Q: What surface does this nanobody cover on its target, a bacterial nucleotidyltransferase domain protein?

Target: MSDGKFGLSEKLLKSMEDIFKLKPQVERVLIYGSRAKGNYSKGSDIDITIVAPEMNFSEYLRLYSMLEDLEIPYRLDVTKYEMLEDNIKEHIKRVGQEIYNRERS

Starting nanobody: QVQLVESGGGPVEAGGSLRLSCAASGRTSDIRVMAWFRQAPGKEREFLSVLFWKSGLTSIADSVKGRFTMSRDPAKITVYLQMNGLKPEDTAVYYCAASSRVKHFFSRNYEKIFDWGQGTQVTVSS

In silico complex, binder last:
Amino acid sequence: MSDGKFGLSEKLLKSMEDIFKLKPQVERVLIYGSRAKGNYSKGSDIDITIVAPEMNFSEYLRLYSMLEDLEIPYRLDVTKYEMLEDNIKEHIKRVGQEIYNRERS
Amino acid sequence: QVQLVESGGGPVEAGGSLRLSCAASGRTSDIRVMAWFRQAPGKEREFLSVLFWKSGLTSIADSVKGRFTMSRDPAKITVYLQMNGLKPEDTAVYYCAASSRVKHFFSRNYEKIFDWGQGTQVTVSS
């Protein structure tokens, strides 16, 4: 099987992108954790963060649920960047890689 | 199945504080979120807060923001609700809930889908 970037198929990344596009408040999405660093194992989680300062919490939960409806073979953990503690934000700044940008998608 | 046991409720004077606990046992590895709800007599169950287990991220309902704080002890698989500045309108049965999927918050049958504790009574006197 030919996996795309971060050990994830191109089809999965495209499916996630299509969902992000439905929510205009989503400015950027970054992948972080082991998949962004390149040291993941076969079953590693997908850790992503949504940069969406204009998105309220209820809309964030709905976006999360739409992503859960994708039949992803890995555990998906979706965070909202603006709500993260500083240590996690610093981790994302260091290792995070952009997988969606509203201005360039 | 996850079993949830709430504790820490009881009578308290207005302006006082309480800390509720909810200990989870059973198949706890599937937990994605834990939440607090409350239900006053004759009213529908009200969402108060949610904690995402892996990230520790929490959110608090606007009605209690600034007064209530949710936290966890990952070693015990326990969540807490710290309640400060209590008012008589906070009188209710407080429920702990757990779910394996975030989307369950949007199901019309969420009360049957979530794992629930039996509740703990909080009574705030003026």
């Amino acid at each position: 099987m030919s996996d795309g970037k971060f050990g994830l198929s191109e089809k999965l990344l495209k499916s996630m992108e299509d969902i992000f596009k439905l929510k205009p408040q989503v400015e950027r999405v970054l992948i972080y954790g082991s998949r962004a660093k390149g040291n993941y194992s076969k079953g590693s989680d997908i850790d992503i963060t949504i940069v969406a300062p204009e998105m309220n919490f209820s809309e964030y939960l709905r976006l999360y649920s739409m992503l859960e409806d994708l039949e992803i073979p890995y555990r998906l953990d979706v965070t909202k960047y603006e709500m993260l503690e500083d240590n996690i934000k610093e981790h994302i700044k260091r290792v995070g890689q952009e997988i969606y940008n509203r201005e360039r998608s | 199945q996850v079993q949830l046991v709430e504790s820490g409720g009881g009578p308290v004077e207005a302006g006082g504080s309480l800390r509720l606990s909810c200990a989870a046992s059973g198949r706890t590895s599937d937990i994605r979120v834990m939440a607090w709800f409350r239900q006053a007599p004759g009213k529908e169950r009200e969402f108060l807060s949610v904690l995402f287990w892996k990230s520790g991220l929490t959110s608090i309902a606007d009605s209690v923001k600034g007064r209530f704080t949710m936290s966890r002890d990952p070693a015990k698989i326990t969540v807490y609700l710290q309640m400060n500045g209590l008012k008589p309108e906070d009188t209710a049965v407080y429920y702990c809930a757990a779910s394996s999927r975030v989307k369950h918050f949007f199901s019309r049958n969420y009360e049957k889908i979530f794992d629930w504790g039996q509740g703990t009574q909080v009574t705030v006197s003026s």

A: It covers a target helix carrying F57, Y60, L61, Y64, E68 and D69, the neighbouring R75, and acidic strand residues D47 and D77. Numbering is sequential along each chain, without an antibody scheme. All structures and outcomes here are computed, not measured. Each variant is compared with the reference, the best design so far.

Q: What happens with R32S in CDR1 and F106I in CDR3?

A: Predicted binding is unchanged. Serine hydrogen-bonds to target R75, where arginine faced a like charge. Isoleucine keeps phenylalanine's packing on target L61 but loses R62 and S65. Gains and losses may cancel, so the starting design remains the reference.

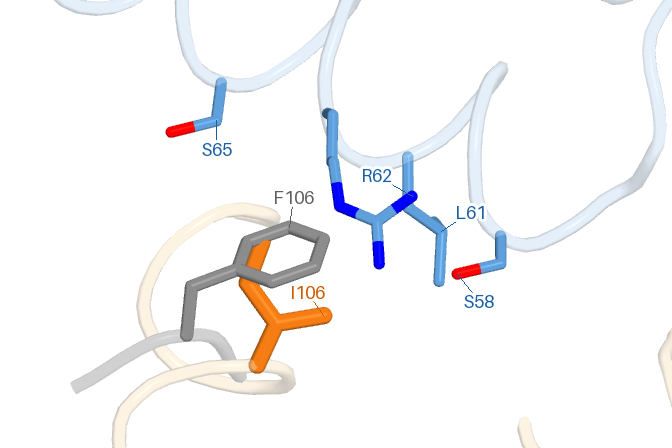
F106I beside target L61, R62 and S65, with the old side chain gray, the new one orange and target residues blue. Dashes in these pictures mark polar contacts in a single prediction; the text goes by what most predictions agree on, which may be fewer bonds.

Q: And D30S, in CDR1?

A: Predicted affinity stays about level. Neither side chain makes lasting contact with the target, and the replacement is not kept.

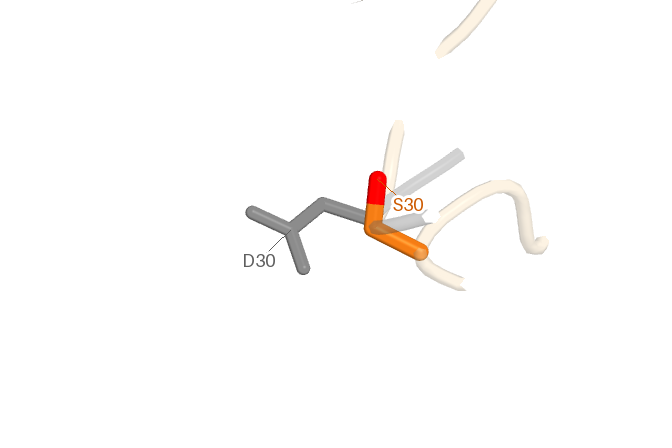
D30S, with no target residue near enough to draw.

Q: What about I31E next door?

A: Predicted binding is again unchanged. Both residues only graze target R75, so the added negative charge finds no firm partner. The reference stands.

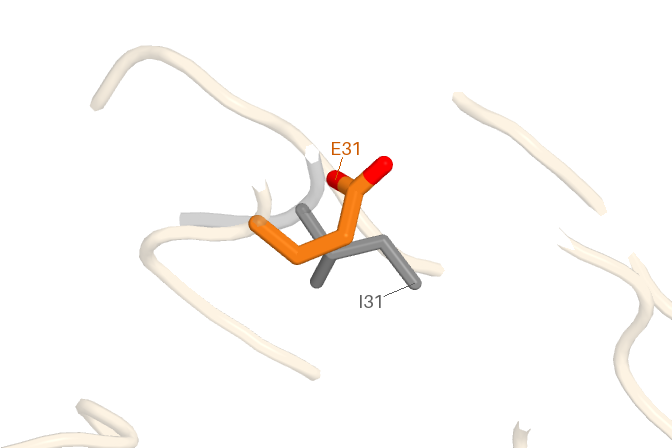
I31E, with no target residue within drawing range.

Q: How does V102L in CDR3 fare?

A: Predicted affinity is far lower. Valine rests against target Y64 and E68, and its backbone hydrogen-bonds to E68. With leucine, no reliable bound arrangement emerges. The longer side chain may not fit this spot.

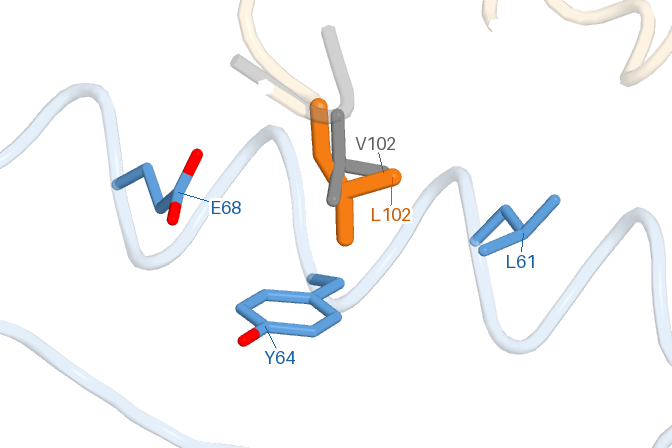
V102L with target L61, Y64 and E68.

Q: What about R32I with L57A in CDR2?

A: The pair is predicted to boost binding greatly and becomes the reference. Isoleucine lies against target R75 without arginine's repelling charge, and the backbones of binder S29 and I31 now hydrogen-bond to R75. Alanine keeps leucine's contact with target M83 but gives up T79. Relieved repulsion may contribute, although R32S also removed that charge without a net gain, and neither replacement is tested alone.

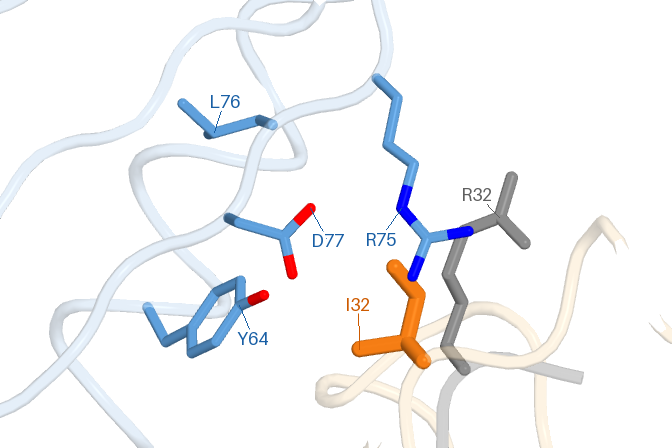
R32I with target Y64, R75, L76 and D77.

Q: Next, I32S with S55Y in CDR2?

A: Predicted binding is sharply reduced. Tyrosine reaches target Y32, D47 and I88, well beyond the old serine's light contacts. At binder position 32, however, serine loses isoleucine's packing on target R75, and binder S29 loses its hydrogen bond. A loosened CDR1 or a crowding tyrosine could be responsible.

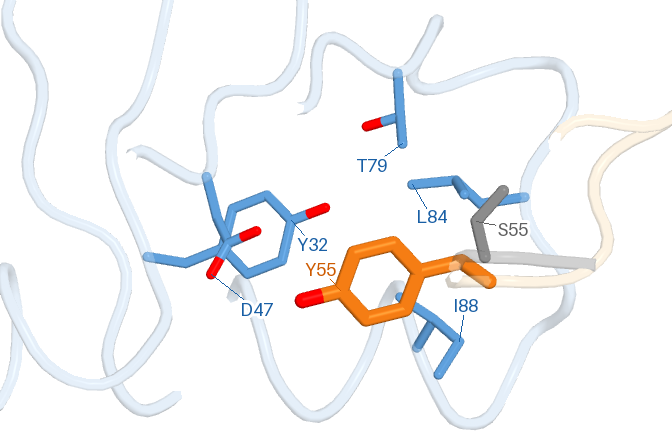
S55Y with target Y32, D47, T79, L84 and I88.

Q: What do D30S, F52L, S100P and F114L do together?

A: Predicted binding is improved, and all four enter the reference. In CDR2, leucine covers the same target residues as phenylalanine: F57, Y60, L61 and Y64. The other three positions touch the target lightly or not at all. Binder I32 gains packing on target Y64, and binder K54 on T79, hinting at a closer fit that cannot be credited to any one replacement.

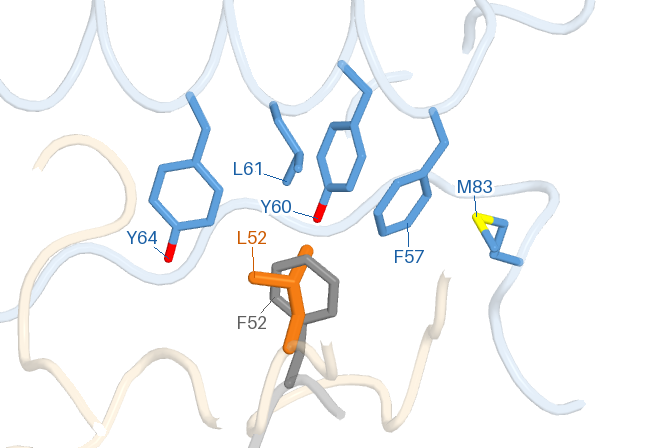
F52L with target F57, Y60, L61, Y64 and M83.

Q: And L52F with R101Y in CDR3?

A: Predicted affinity falls steeply. Tyrosine still lies against target E68 but lacks arginine's hydrogen bond to its backbone. Phenylalanine meets the same patch as leucine, while the packing just gained by binder I32 and K54 disappears. Either replacement could account for the drop.

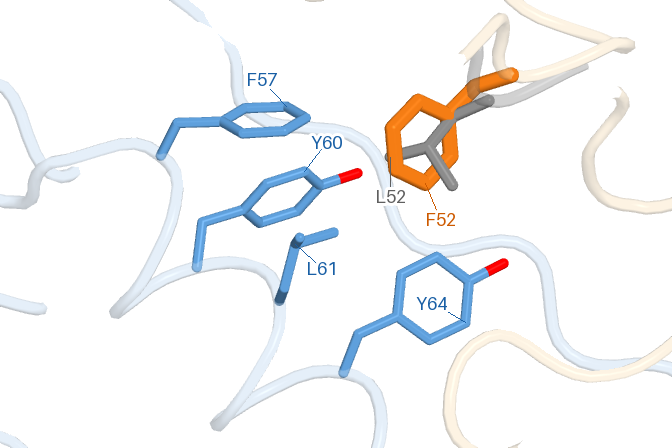
L52F with target F57, Y60, L61 and Y64.

Q: What about S30D, I32Q, K54R and P100S?

A: This set is predicted to diminish binding greatly. Glutamine trades isoleucine's packing on target Y64 for hydrogen bonds. Arginine forms salt bridges with target D45, D47 and D77, where lysine bridged only D47, but also approaches the positive R75. Positions 30 and 100 hardly touch the target. The added polar contacts may not repay the lost packing and new repulsion.

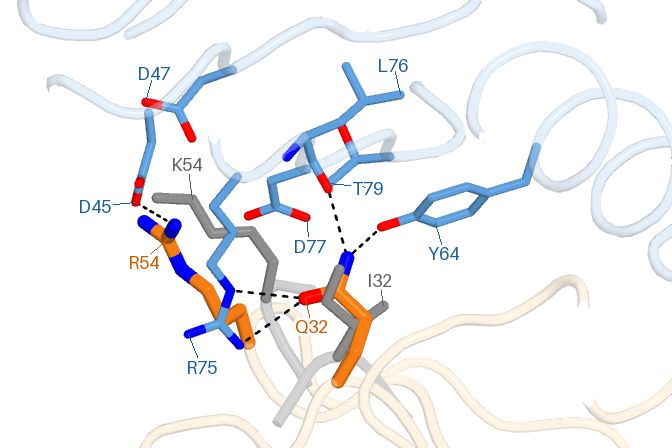
K54R and I32Q with target D45, D47, Y64, R75 and D77.

Q: How do L52V and K54D fare in CDR2?

A: Predicted binding is greatly reduced. Valine only brushes the hydrophobic patch that leucine covered. Aspartate loses lysine's salt bridge and puts negative charge beside target D47 and D77. Both plausibly hurt.

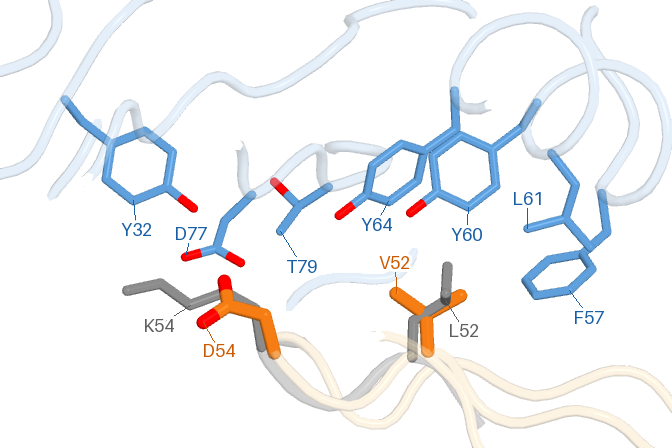
K54D and L52V with target F57, Y60, L61, Y64 and D77.

Q: And I32P with S55D?

A: Predicted affinity is much lower. Proline loses isoleucine's packing on target Y64, and both CDR1 backbone hydrogen bonds to R75 vanish, perhaps because proline reshapes the loop. Aspartate meets target L84 instead of serine's partner T79, and brings negative charge toward an acidic area.

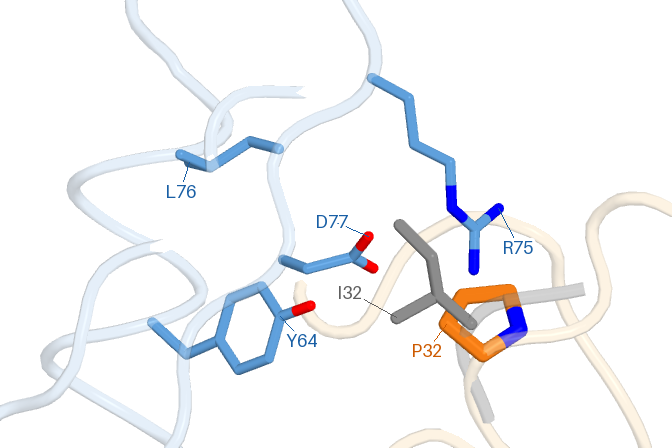
I32P with target Y64, R75, L76 and D77.

Q: What does I31E do on the present reference?

A: This time it is predicted to diminish binding severely. The backbone hydrogen bond to target R75 survives, and the only loss is binder K54's packing on target D77, so the contacts explain little. Position 31 may be more sensitive now that it is engaged with the target.

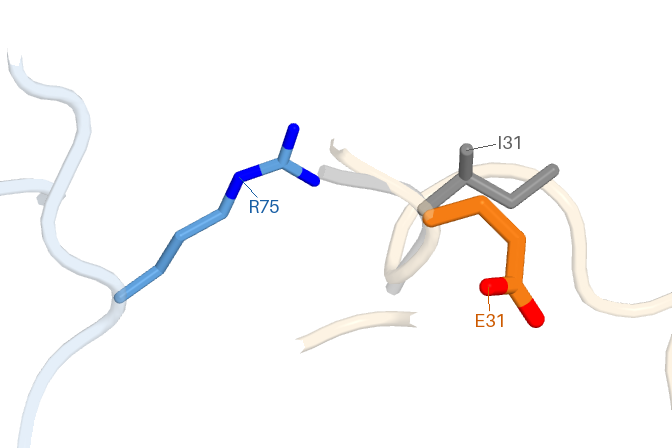
I31E beside target R75.

Q: What about S29E, S59W, R101Y and V102Y?

A: Predicted binding is heavily reduced, and the model finds no dependable placement. The original residues contact target R75, F57, E68 and Y64, respectively. Three new aromatic side chains may overcrowd the interface, though no single cause can be identified.

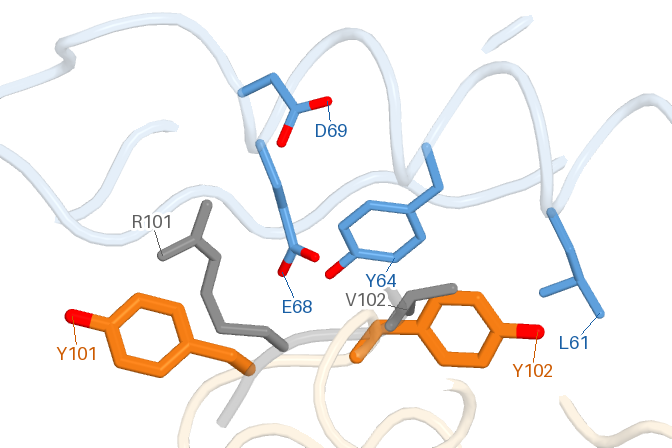
V102Y and R101Y with target L61, Y64, E68 and D69.

Q: And L52I alone?

A: Predicted affinity is higher, making this the reference. Isoleucine keeps leucine's packing on target Y60, L61 and Y64 but loses F57. The contacts do not explain the gain; branching nearer the backbone may suit the patch, with more reach than valine offers.

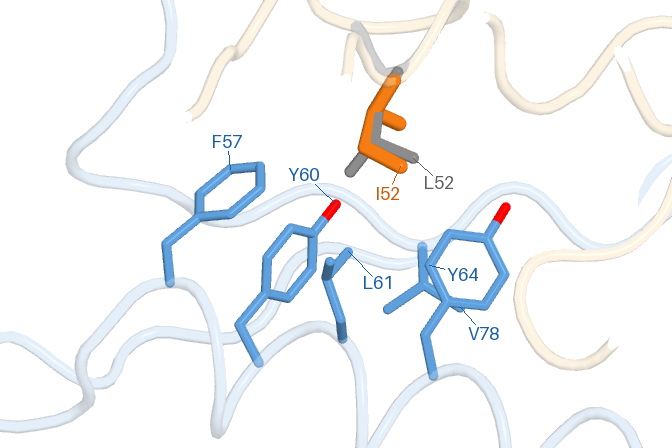
L52I with target F57, Y60, L61, Y64 and V78.

Q: How about K54R, T58S, V102P and K103F?

A: Predicted binding is drastically reduced, with no trustworthy complex to inspect. Proline lacks the backbone NH that valine can offer target E68, and phenylalanine cannot replace lysine's salt bridge to D69. Either might matter, as might disturbing binder K54's bridge to target D47. Binder T58 made only light contact.

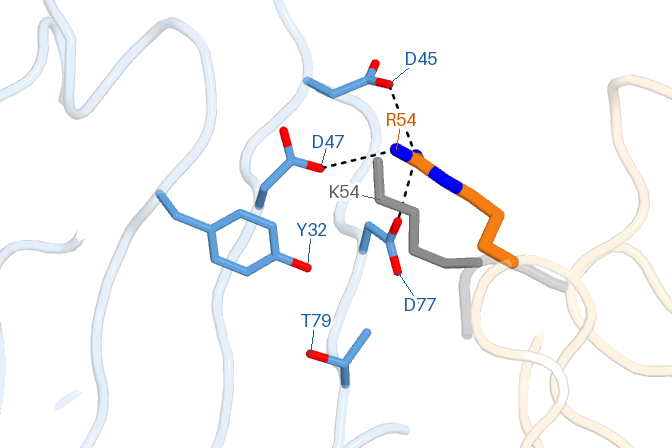
K54R with target Y32, D45, D47, D77 and T79.

Q: What happens with S30G and R101P?

A: Predicted affinity is far lower. Proline loses arginine's packing on target E68 and may distort CDR3. Glycine gives up only a glancing contact with target R75, though it could loosen CDR1.

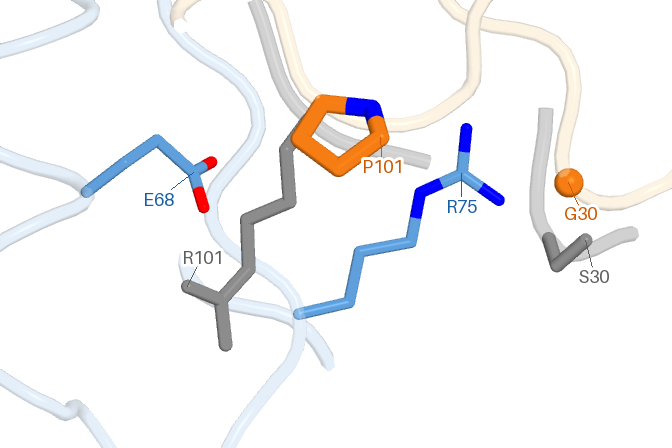
R101P and S30G with target E68 and R75.

Q: And S30R?

A: Predicted binding is essentially unchanged. Like serine, arginine merely skims target R75, which probably leaves its charge in solvent. The reference keeps serine.

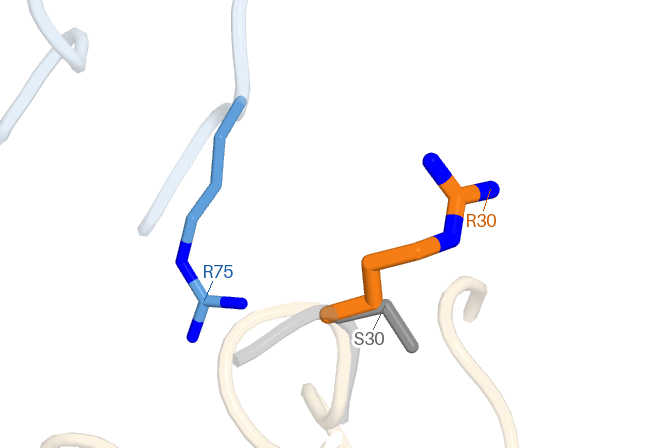
S30R beside target R75.

Q: What about F106Y?

A: Predicted affinity is about the same. Tyrosine retains packing on target S65 but loses L61 and R62, suggesting that those contacts are dispensable here. Phenylalanine stays.

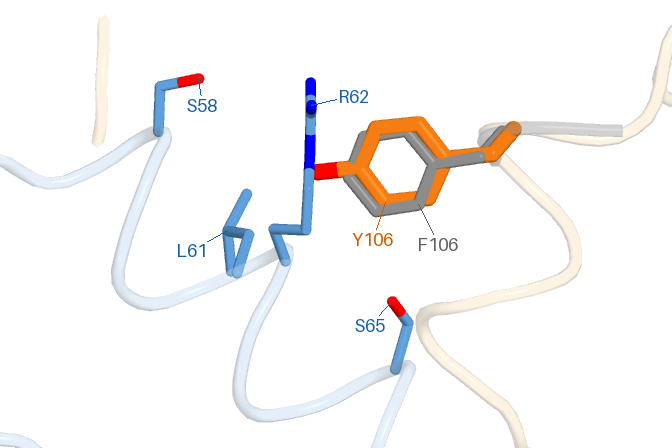
F106Y with target S58, L61, R62 and S65.

Q: And S55T, S59I, R101K and K103Q?

A: Predicted binding is strongly reduced. The first three keep their target partners, T79, F57 and E68. Glutamine preserves the backbone hydrogen bond to target E68 but loses lysine's salt bridge to D69. Binder I52 also loses target Y60, and binder K54 loses T79. The missing charge pair and a shifted CDR2 are both possible causes.

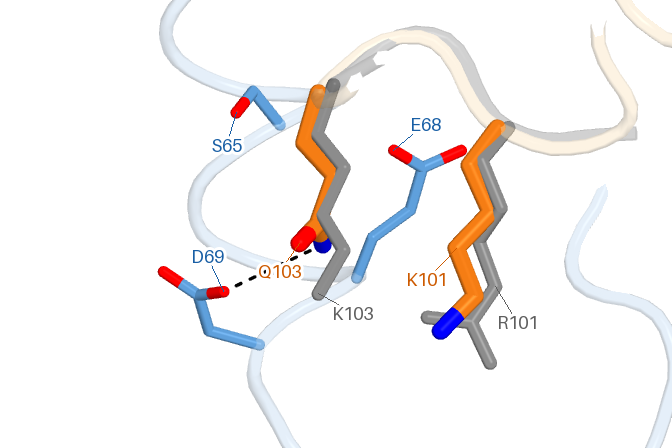
K103Q and R101K with target S65, E68 and D69.

Q: Which design comes out best?

A: The one carrying D30S, R32I, F52I, L57A, S100P and F114L relative to the start. Its predicted affinity is far higher, and its interface is modelled with confidence.

Final nanobody: QVQLVESGGGPVEAGGSLRLSCAASGRTSSIIVMAWFRQAPGKEREFLSVLIWKSGATSIADSVKGRFTMSRDPAKITVYLQMNGLKPEDTAVYYCAASPRVKHFFSRNYEKILDWGQGTQVTVSS

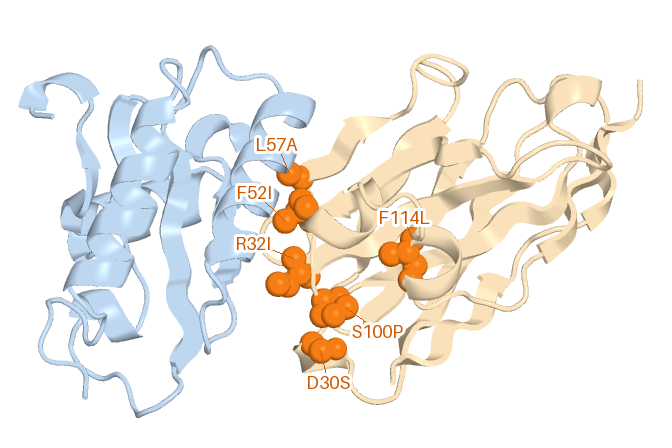
The final complex, with the target pale blue, the binder pale orange and side chains that differ from the start as orange spheres.

Q: What does this target want from a binder?

A: The predictions favor medium-sized hydrophobic side chains against the target's helix: binder I52 on Y60, L61 and Y64, binder V102 on L61 and Y64, and binder I32 on Y64 and R75. They favor keeping binder K54 paired with target D47, binder K103 with D69 and binder R101 against E68, although that evidence comes from combined replacements. Backbone hydrogen bonds run from binder 29 and 31 to target R75, and from binder 102 and 103 to E68. Small residues at binder 55, 57 and 59 complete the fit, while positions 30 and 106 tolerate some variation.

The predictions argue against enlarging V102 or placing glutamate at 31 once CDR1 is engaged. Less directly, they disfavor acidic residues facing target D47 and D77, and proline at binder 32, 101 or 102.